Questions for a binder on a C-type lectin domain surface

The target is a C-type lectin domain-containing protein from Trichostrongylus colubriformis. The binder is a 64-residue miniprotein, and every mutation below is made in the binder.

Target sequence: MLKTSLIFLAMVIISAPGSKGAGTYVAYRKRLTWDQARDFCMEHESHLPVIRSEEENNRVYEFAKKAFAHDNPHFFWIGLRRSGSSWKWVDDSVPTYTKWALNQPDNYRNNENCVHMFLKNADRHWNDHPCNFKSFFVCQNYA
Starting binder sequence: MKLEDIAALYISDDDGEYLFYKDGDKIILEYEKDGKLKKKELTKEQAELIVKNLKPVSEKIPLD

The predicted pose of the binder on its target:
Amino acid sequence: MLKTSLIFLAMVIISAPGSKGAGTYVAYRKRLTWDQARDFCMEHESHLPVIRSEEENNRVYEFAKKAFAHDNPHFFWIGLRRSGSSWKWVDDSVPTYTKWALNQPDNYRNNENCVHMFLKNADRHWNDHPCNFKSFFVCQNYA
Amino acid sequence: MKLEDIAALYISDDDGEYLFYKDGDKIILEYEKDGKLKKKELTKEQAELIVKNLKPVSEKIPLD
Repeated sequence: MLKTSLIFLAMVIISAPGSKGAGTYVAYRKRLTWDQARDFCMEHESHLPVIRSEEENNRVYEFAKKAFAHDNPHFFWIGLRRSGSSWKWVDDSVPTYTKWALNQPDNYRNNENCVHMFLKNADRHWNDHPCNFKSFFVCQNYA
Repeated sequence: MKLEDIAALYISDDDGEYLFYKDGDKIILEYEKDGKLKKKELTKEQAELIVKNLKPVSEKIPLD
């Protein structure tokens, strides 16, 4: 039976789900640019979130909502960035699932090349945003 | 990685799903047992053990 309300737990064993989705998420109380956040996650043997399904999108959203409840930010970085005329995840894969907010991506002023997920208003939907903006972020561990 | 830098940690593995987060000065672990959501306040030492195990398995976590 479905028991998804328990996904906000932590324990000793770290395992990677491989291509099935997230096995471990970590949130840090720091705000970084997209590139800084990417590098930070990699330094900790992790990466910005790669989202391949509605279920993974919901898991990342619910985790971030809980993790940043006290800070109450509008959004946080995920691991999607513009590469030329297309989008690529931090693992160089091309997205097959997307959750863009209404009228997004719009590449406003040709200056929005990085992607964040909303925690308010357009909850769990994605938006392109300037990469130099400092924002909260989540790291995901495949291993 | 330092305990003070972490806001929350979620782990999903074969044994279940685990969520660790800070609630003010308290450190809370949520987990499932017997179909029910449980919460446990962790000591700092227990929380540091969990954080320590976030490092690569082959390098940082003893595999017994």

What does this site ask of a binder? Three things at once. The target offers a strand, T24 to Y28, whose backbone can pair with a strand of the binder. Beside it lie greasy helix residues, including F8, L9, V12, F63 and F68. Scattered among them are positive charges: R29, K30, R59 and K66. A binder has to satisfy the backbone, cover the grease and live with the charge. The starting design lays its first strand, residues 7 to 12, along the target's strand, with I6 and Y10 providing much of the greasy contact.

Structures and outcomes alike are computed, not measured: each effect comes from comparing the interface scores that a structure prediction model gives to two designs. Each mutant is compared with the current lead, the best design so far. Try to answer each question before reading on.

1. How does the L54W mutant compare with the current lead in its affinity for the target? L54 sits in a loop near the binder's C-terminal end and only grazes the target's T24. The mutation swaps a medium greasy side chain for a large aromatic one. The prediction is a close match, so the starting design remains the lead. The pose shifts, W54 lies lightly against the target's V26 and N141, and S12 gains a backbone hydrogen bond with A22 of the target. Extra size probably counts for little when the contact stays this loose.

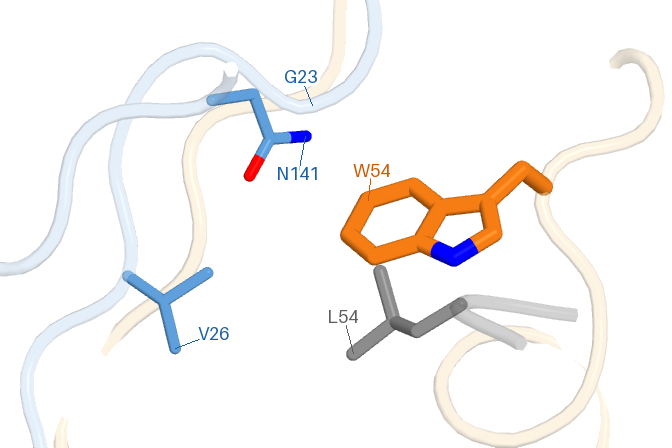
L54W in close-up, with the old side chain gray, the new one orange and the target's G23, V26 and N141 blue; the old binder is laid onto the new pose. Each close-up shows one of several predicted models, with close polar atoms joined by dashes; a bond that most other predictions lack is treated as absent in the text.

2. In which direction does I11P move binding to the target? I11 is in the binder's first strand, the one that pairs with the target, and its side chain lightly touches G23 and T24. Sharply downward: binding is predicted to deteriorate by a large margin, and the lead stays. The model settles on no reliable pose, so there are no new contacts to read. Proline has no backbone N-H to offer and fits poorly inside a strand, which probably disturbs the pairing.

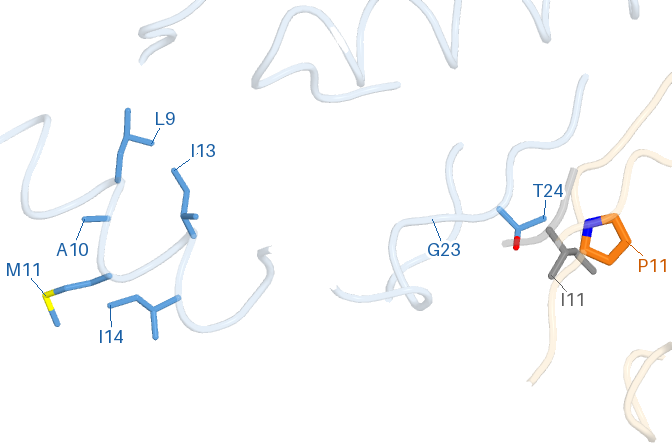
I11P in close-up, with target residues including I13, G23 and T24.

3. Is A7L/Y18W/E32Q a better binder, a worse one, or an equivalent? A7, in the first strand, shares a backbone hydrogen bond with the target's A27 and packs against it. Y18, in the second strand, grazes F8; E32, in the third, has no steady contact. The mutant is predicted to be equivalent, and the lead stays. L7 keeps the hydrogen bond and now also reaches the target's Y28, R29 and F68, while W18 covers L6, L9, A10 and I13. Q32 still touches nothing steadily. The pose shifts too, and the contacts don't explain why so much new surface brings no predicted gain.

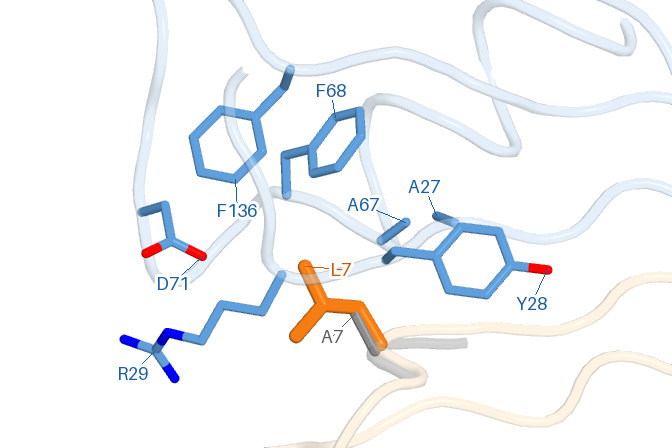
A7L in close-up, with target residues including A27, Y28, R29 and F68.

4. Is there any binding benefit from A7L/N53D/L54W? The lead still has A7 at the strand pairing, N53 without a steady contact, and L54 grazing T24. Yes, a benefit is predicted, and this mutant becomes the current lead. L7 again reaches the target's Y28, R29 and F68 while keeping its backbone bond to A27. D53 and W54 make no steady contact, and S12 loses its backbone hydrogen bond with G23. The added greasy surface at position 7 may help, but three mutations arrive together, so none can be given the credit.

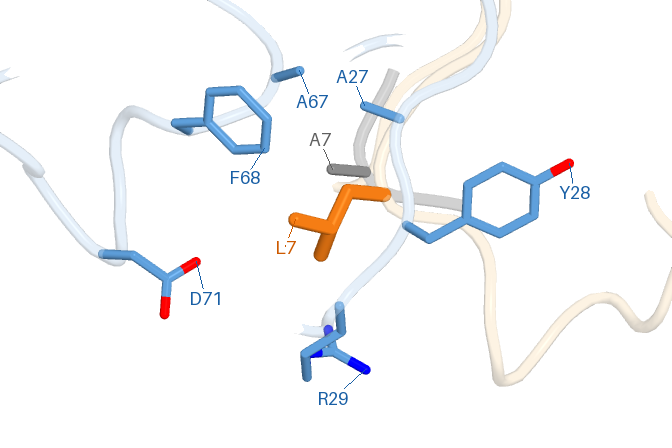
A7L in close-up, with target residues including A27, Y28, R29 and F68.

5. How does S12E compare with the current lead in its affinity for the target? S12 ends the pairing stretch of the first strand, where its small side chain lies lightly against the target's A22, G23 and T24. The mutant is predicted to fall short, so the lead is unchanged. E12 finds only light contacts, with S19, K20, G21 and T24, although Y10 now packs on T24. A longer, charged side chain is probably harder to place here than a small serine.

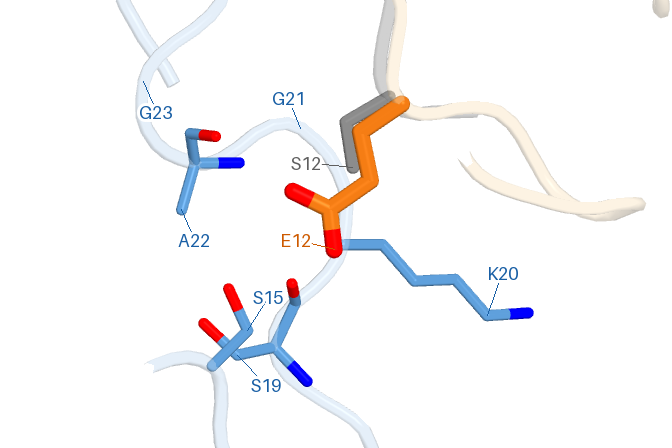
S12E in close-up, with target residues including S19, K20, A22 and G23.

6. Which way does I6K/I11M/D14S push binding? I6, in the loop just before the first strand, packs on the target's V26 and Y28. I11 grazes T24, and D14, in a loop, forms a salt bridge with K20. Far downward, by prediction, and the lead holds. No trustworthy pose emerges, so the new contacts are unknown. Placing a charged lysine where isoleucine met greasy neighbors is a plausible problem, but the three mutations can't be separated.

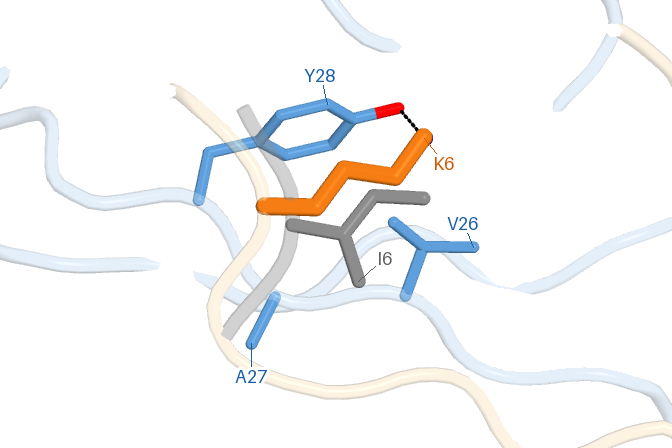
I6K in close-up, with the target's V26, A27 and Y28.

7. Should L19I be judged better, worse or equivalent? L19 is in the binder's second strand, where it packs on the target's F63 and on K66. Worse, the model predicts, and the lead stays. The pose shifts, and I19 keeps K66 but loses F63. The two side chains are equally greasy and equal in size, so the difference probably lies in shape: isoleucine branches closer to the backbone.

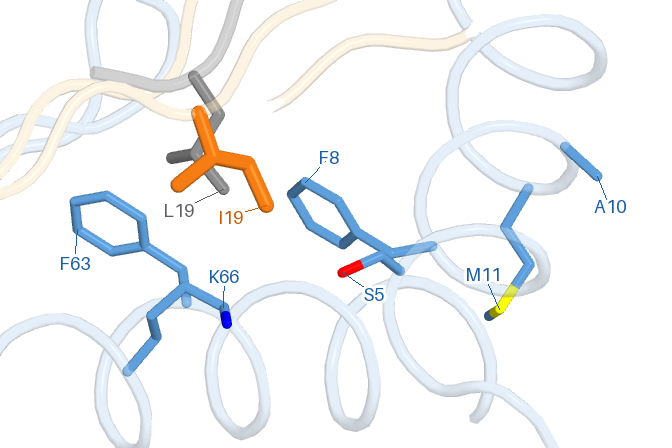
L19I in close-up, with target residues including F8, F63 and K66.

8. Does L7H/L9I/Y10L bring any benefit? In the lead, L7 packs on the target's A27, Y28, R29 and F68, L9 packs on V26, and Y10 packs on Y25, R59 and F63. Positions 7 and 10 also hold backbone hydrogen bonds to A27 and Y25. None: the mutant is a predicted liability, and the lead stands. H7 keeps its backbone bond and adds a side-chain hydrogen bond to the backbone of A67, but it no longer packs on F68. I9 and L10 keep their partners, while D5 loses its backbone bond with R29. Polar histidine probably suits this greasy spot less well, though its share of the loss is unknown.

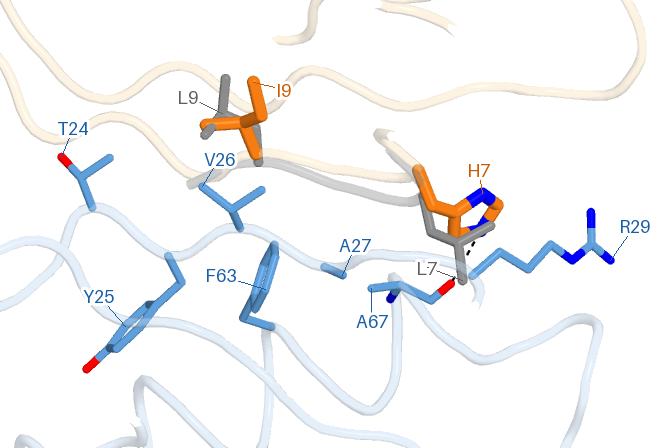
L7H and L9I in close-up, with target residues including V26, A27, F63 and A67.

9. How would D5G/L7D/E17I fare against the current lead? D5, in the loop before the first strand, shares a backbone hydrogen bond with the target's R29. L7 covers A27, Y28, R29 and F68, and E17, in the second strand, packs on I13. It is expected to fall far short, and the lead remains. The pose can't be trusted, so the contacts can't be compared. Aspartate puts a negative charge where leucine met greasy side chains, a likely contributor, but not one that this trio isolates.

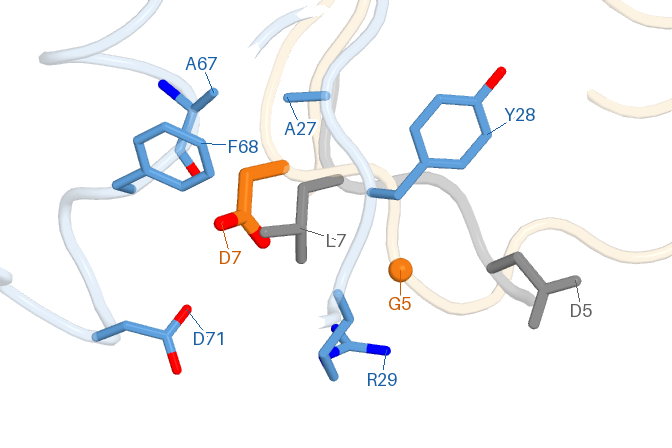
L7D and D5G in close-up, with target residues including A27, Y28, R29 and F68; the mutant is laid onto the earlier design's pose.

10. In which direction does A8M/L9M/E59K take binding? A8 holds a backbone hydrogen bond with the target's A27 and packs on F63 and A67. L9 packs on V26, and E59, in a loop near the C-terminal end, touches nothing steadily. Upward: binding is predicted to improve, and this mutant becomes the current lead. M8 keeps its old contacts and adds K66, M9 stays on V26, and K59 remains free. D5 now forms a salt bridge with the target's K30, although L19 loses F63. Methionine's longer greasy chain may explain the wider reach of M8, but the gain belongs to the trio.

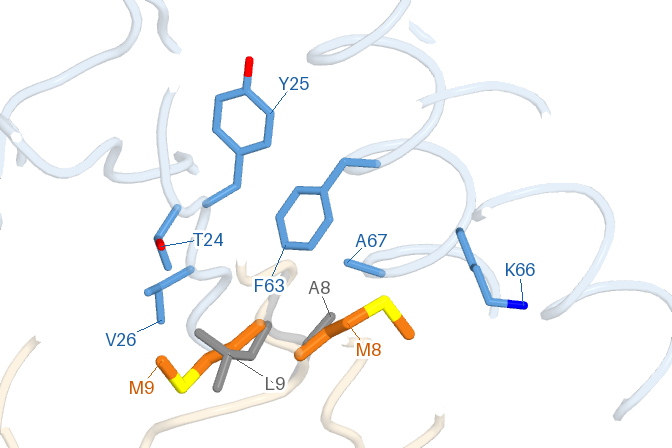
A8M and L9M in close-up, with target residues including V26, F63, K66 and A67.

11. Better, worse or equivalent: what is D15S/E17G/L37I? D15 has no steady contact, E17 packs on the target's I13, and L37, in the fourth strand, packs on L6. Worse, according to the prediction, so the lead is kept. S15 stays idle and I37 still meets L6, but G17 touches nothing steadily. Elsewhere, Y10 loses V12 and L19 loses F8. Glycine has no side chain with which to replace E17's contact, which may be part of the cost.

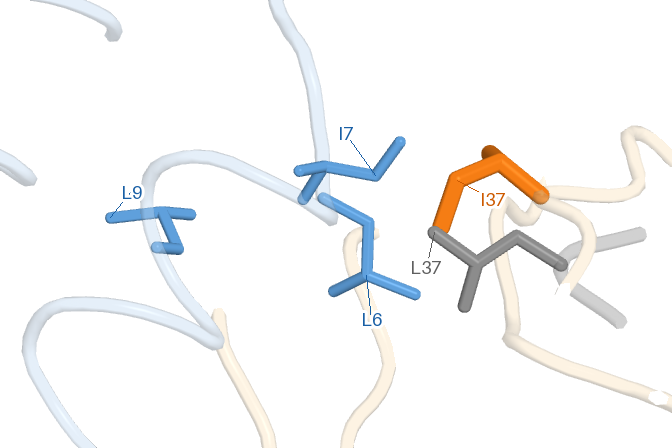
L37I in close-up, with the target's L6, I7 and L9.

12. Any benefit from D14L/E30N/K39Y? D14 grazes the target's K20. E30, in the third strand, hydrogen-bonds to S5 and packs on it, and K39, in the fourth, packs on L2. No, it looks like a serious liability by prediction, and the lead stays. L14 has no steady contact, Y39 still packs on L2, and N30 only skims S5, L6 and L9. Asparagine is shorter than glutamate and carries no charge, so the lost bond to S5 may contribute, even though S12 gains a backbone bond with G23.

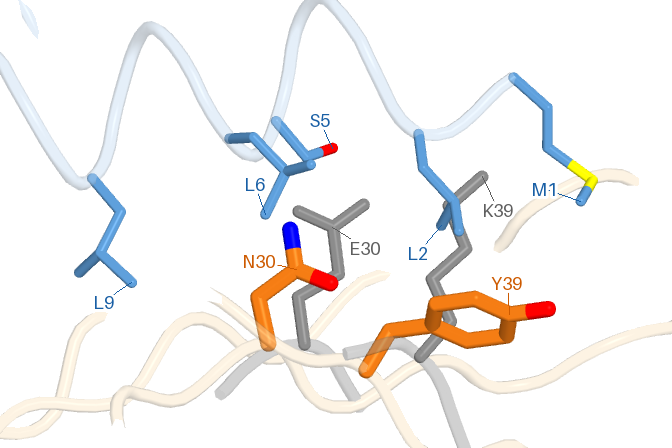
E30N and K39Y in close-up, with target residues including L2, S5, L6 and L9.

13. How does L7I/D14E/W54I compare with the current lead? L7 covers the target's A27, Y28, R29 and F68, and D14 grazes K20. W54 now packs on T24, V26 and N141, and its side chain hydrogen-bonds to the backbone of E45. The two are predicted to be closely matched, and the lead stays. I7 keeps every contact of L7 and adds A67. E14 and I54 touch nothing steadily, while M9 gains T24. Isoleucine is as greasy as leucine, which probably helps position 7 to hold its place.

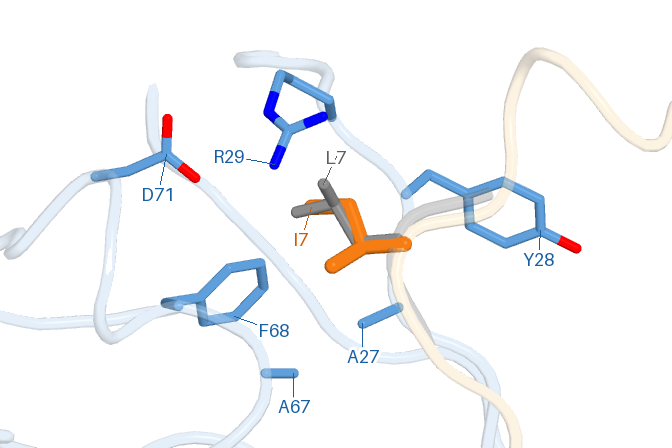
L7I in close-up, with target residues including A27, Y28, A67 and F68.

14. In which direction does S12E move binding, now that the lead carries methionines at 8 and 9? S12 lies lightly against the target's S19, G21, A22, G23 and T24. Steeply downward, by prediction, so the lead is retained. The backbone of E12 hydrogen-bonds to T24, but K39 loses L2 and W54 loses V26. As with the earlier S12E mutant, a bulkier, charged side chain probably sits poorly at a position where the small serine is accommodated.

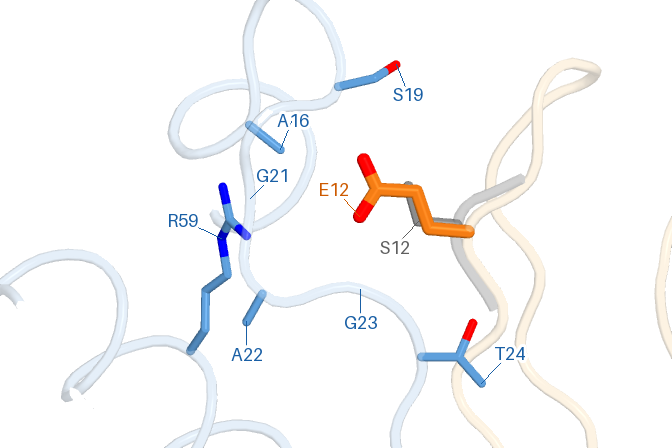
S12E in close-up, with target residues including S19, A22, G23 and T24.

15. Is P56N better, worse or equivalent? P56 lies in the loop near the C-terminal end and makes no steady contact with the target. Better, the model predicts, and this mutant becomes the current lead. N56 doesn't touch the target steadily either. Elsewhere, S12 gains a backbone hydrogen bond with G23, D5 packs on Y28 and W54 packs on G23, while D5 loses its backbone bond with R29. Any effect is presumably indirect, and the contacts don't settle how it arises.

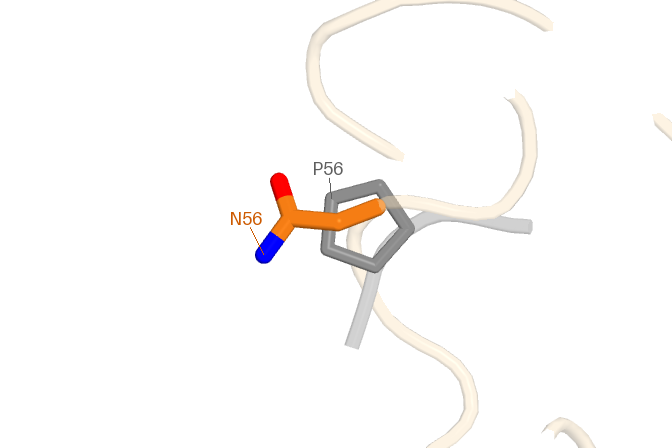
P56N in close-up, with no target residue near enough to be drawn.

16. Does I6R/L19A/L37I offer any benefit? I6 packs on the target's V26 and Y28, L19 on K66, and L37 on S5, F8 and L9. None; it is predicted to be a heavy liability, and the lead stays. The binder takes up a different pose, in which R6 has no steady contact, A19 only brushes L6 and I7, and I37 packs on I7. Charge at position 6 and lost bulk at position 19 are both plausible causes, but the trio doesn't separate them.

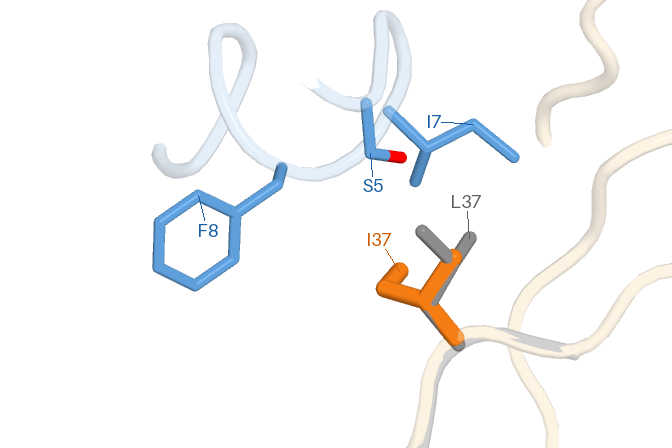
L37I in close-up, with the target's S5, I7 and F8; the old binder is laid onto the new pose.

17. How does L7V/M9I/D14E measure up to the current lead? L7 packs on the target's A27, Y28, R29 and F68, M9 packs on T24 and V26, and D14 has no steady contact. It is predicted to fall short, and the lead stays. V7 keeps its backbone bond and gains A67 but loses F68; I9 keeps V26 but loses T24; E14 grazes K20. Valine is smaller than leucine and may simply cover less here, though the other changes cloud the picture.

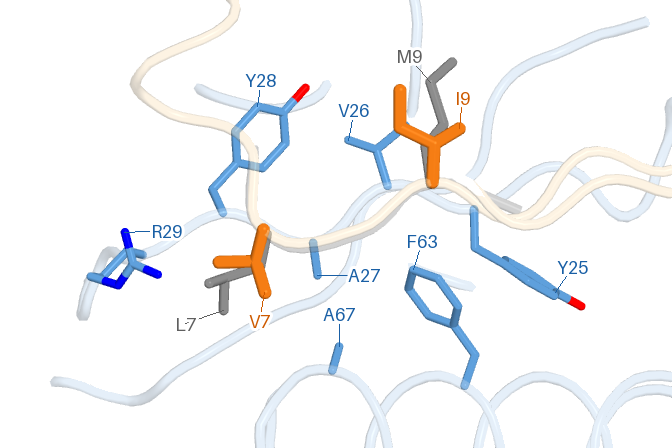
L7V and M9I in close-up, with target residues including V26, A27, Y28 and A67.

18. Which way does binding go with Y10E/I11T/D34L? Y10 packs on the target's V12, Y25 and F63 and shares a backbone hydrogen bond with Y25. I11 grazes G23 and T24, and D34 has no steady contact. Far downward, the model predicts, and the lead holds. E10 keeps the backbone bond and forms salt bridges with R59 and K66, yet it packs only on F63. T11 hydrogen-bonds to T24, and L34 stays idle. New charge pairs probably don't repay the lost aromatic contact, though I11T and D34L may share the blame.

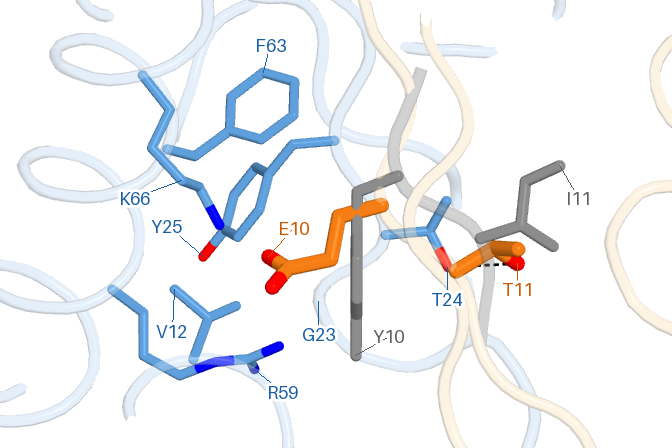
Y10E and I11T in close-up, with target residues including V12, Y25, R59 and K66.

19. Is Y10V better, worse or equivalent? Here Y10 changes alone, from its place against the target's V12, Y25 and F63. Worse, by prediction, so the lead is unchanged. V10 meets the same three residues and keeps the backbone bond with Y25, so the list of contacts doesn't show the loss. Valine is smaller and has no aromatic ring, which probably makes those contacts less extensive.

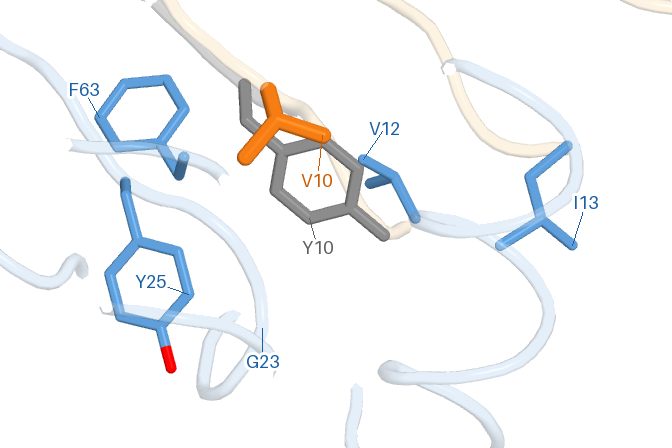
Y10V in close-up, with target residues including V12, Y25 and F63.

The best design overall is therefore the P56N mutant, which carries A7L, A8M, L9M, N53D, L54W, P56N and E59K relative to the start. It is predicted to bind far better than the starting design.

Final binder sequence: MKLEDILMMYISDDDGEYLFYKDGDKIILEYEKDGKLKKKELTKEQAELIVKDWKNVSKKIPLD

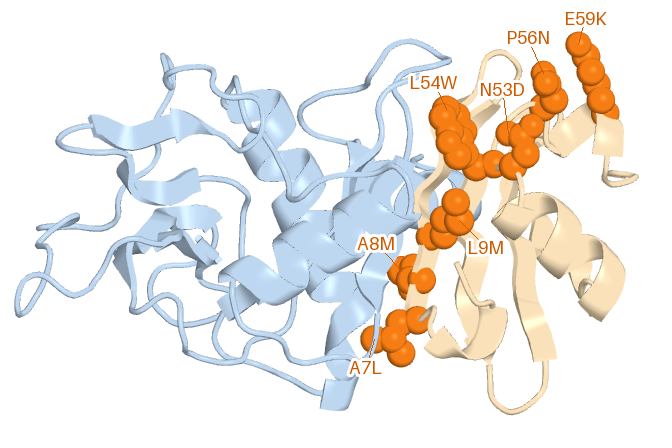
The whole final complex, with the target pale blue, the binder pale orange and the side chains that differ from the start shown as orange spheres.

What does this target want from a binder? The predictions favor a first strand that pairs cleanly with the target's strand and carries greasy side chains. Position 7 suits leucine, and isoleucine held level within a group; groups with valine, histidine or aspartate there all lost. Position 10 favors tyrosine: valine alone was worse, and groups with leucine or glutamate lost too. Methionines at 8 and 9 came in together with a gain, so their separate worth is unknown. Proline at 11 is best avoided.

Around that strand, position 6 appears to want a greasy side chain, since both groups that put a positive charge there fell far behind. Position 12 favors small serine over glutamate, a result seen in two different leads. Position 19 favors leucine: isoleucine alone was worse, and a group with alanine was much worse. An acid at position 5 can pair with the target's K30, but its own value was never isolated. Tryptophan at 54 looks optional, being level when tested alone and replaceable within a level group. P56N is a reminder that a residue away from the interface can still matter to the prediction. Above all, a new salt bridge or hydrogen bond is poor grounds for giving up greasy contact at the center of this site.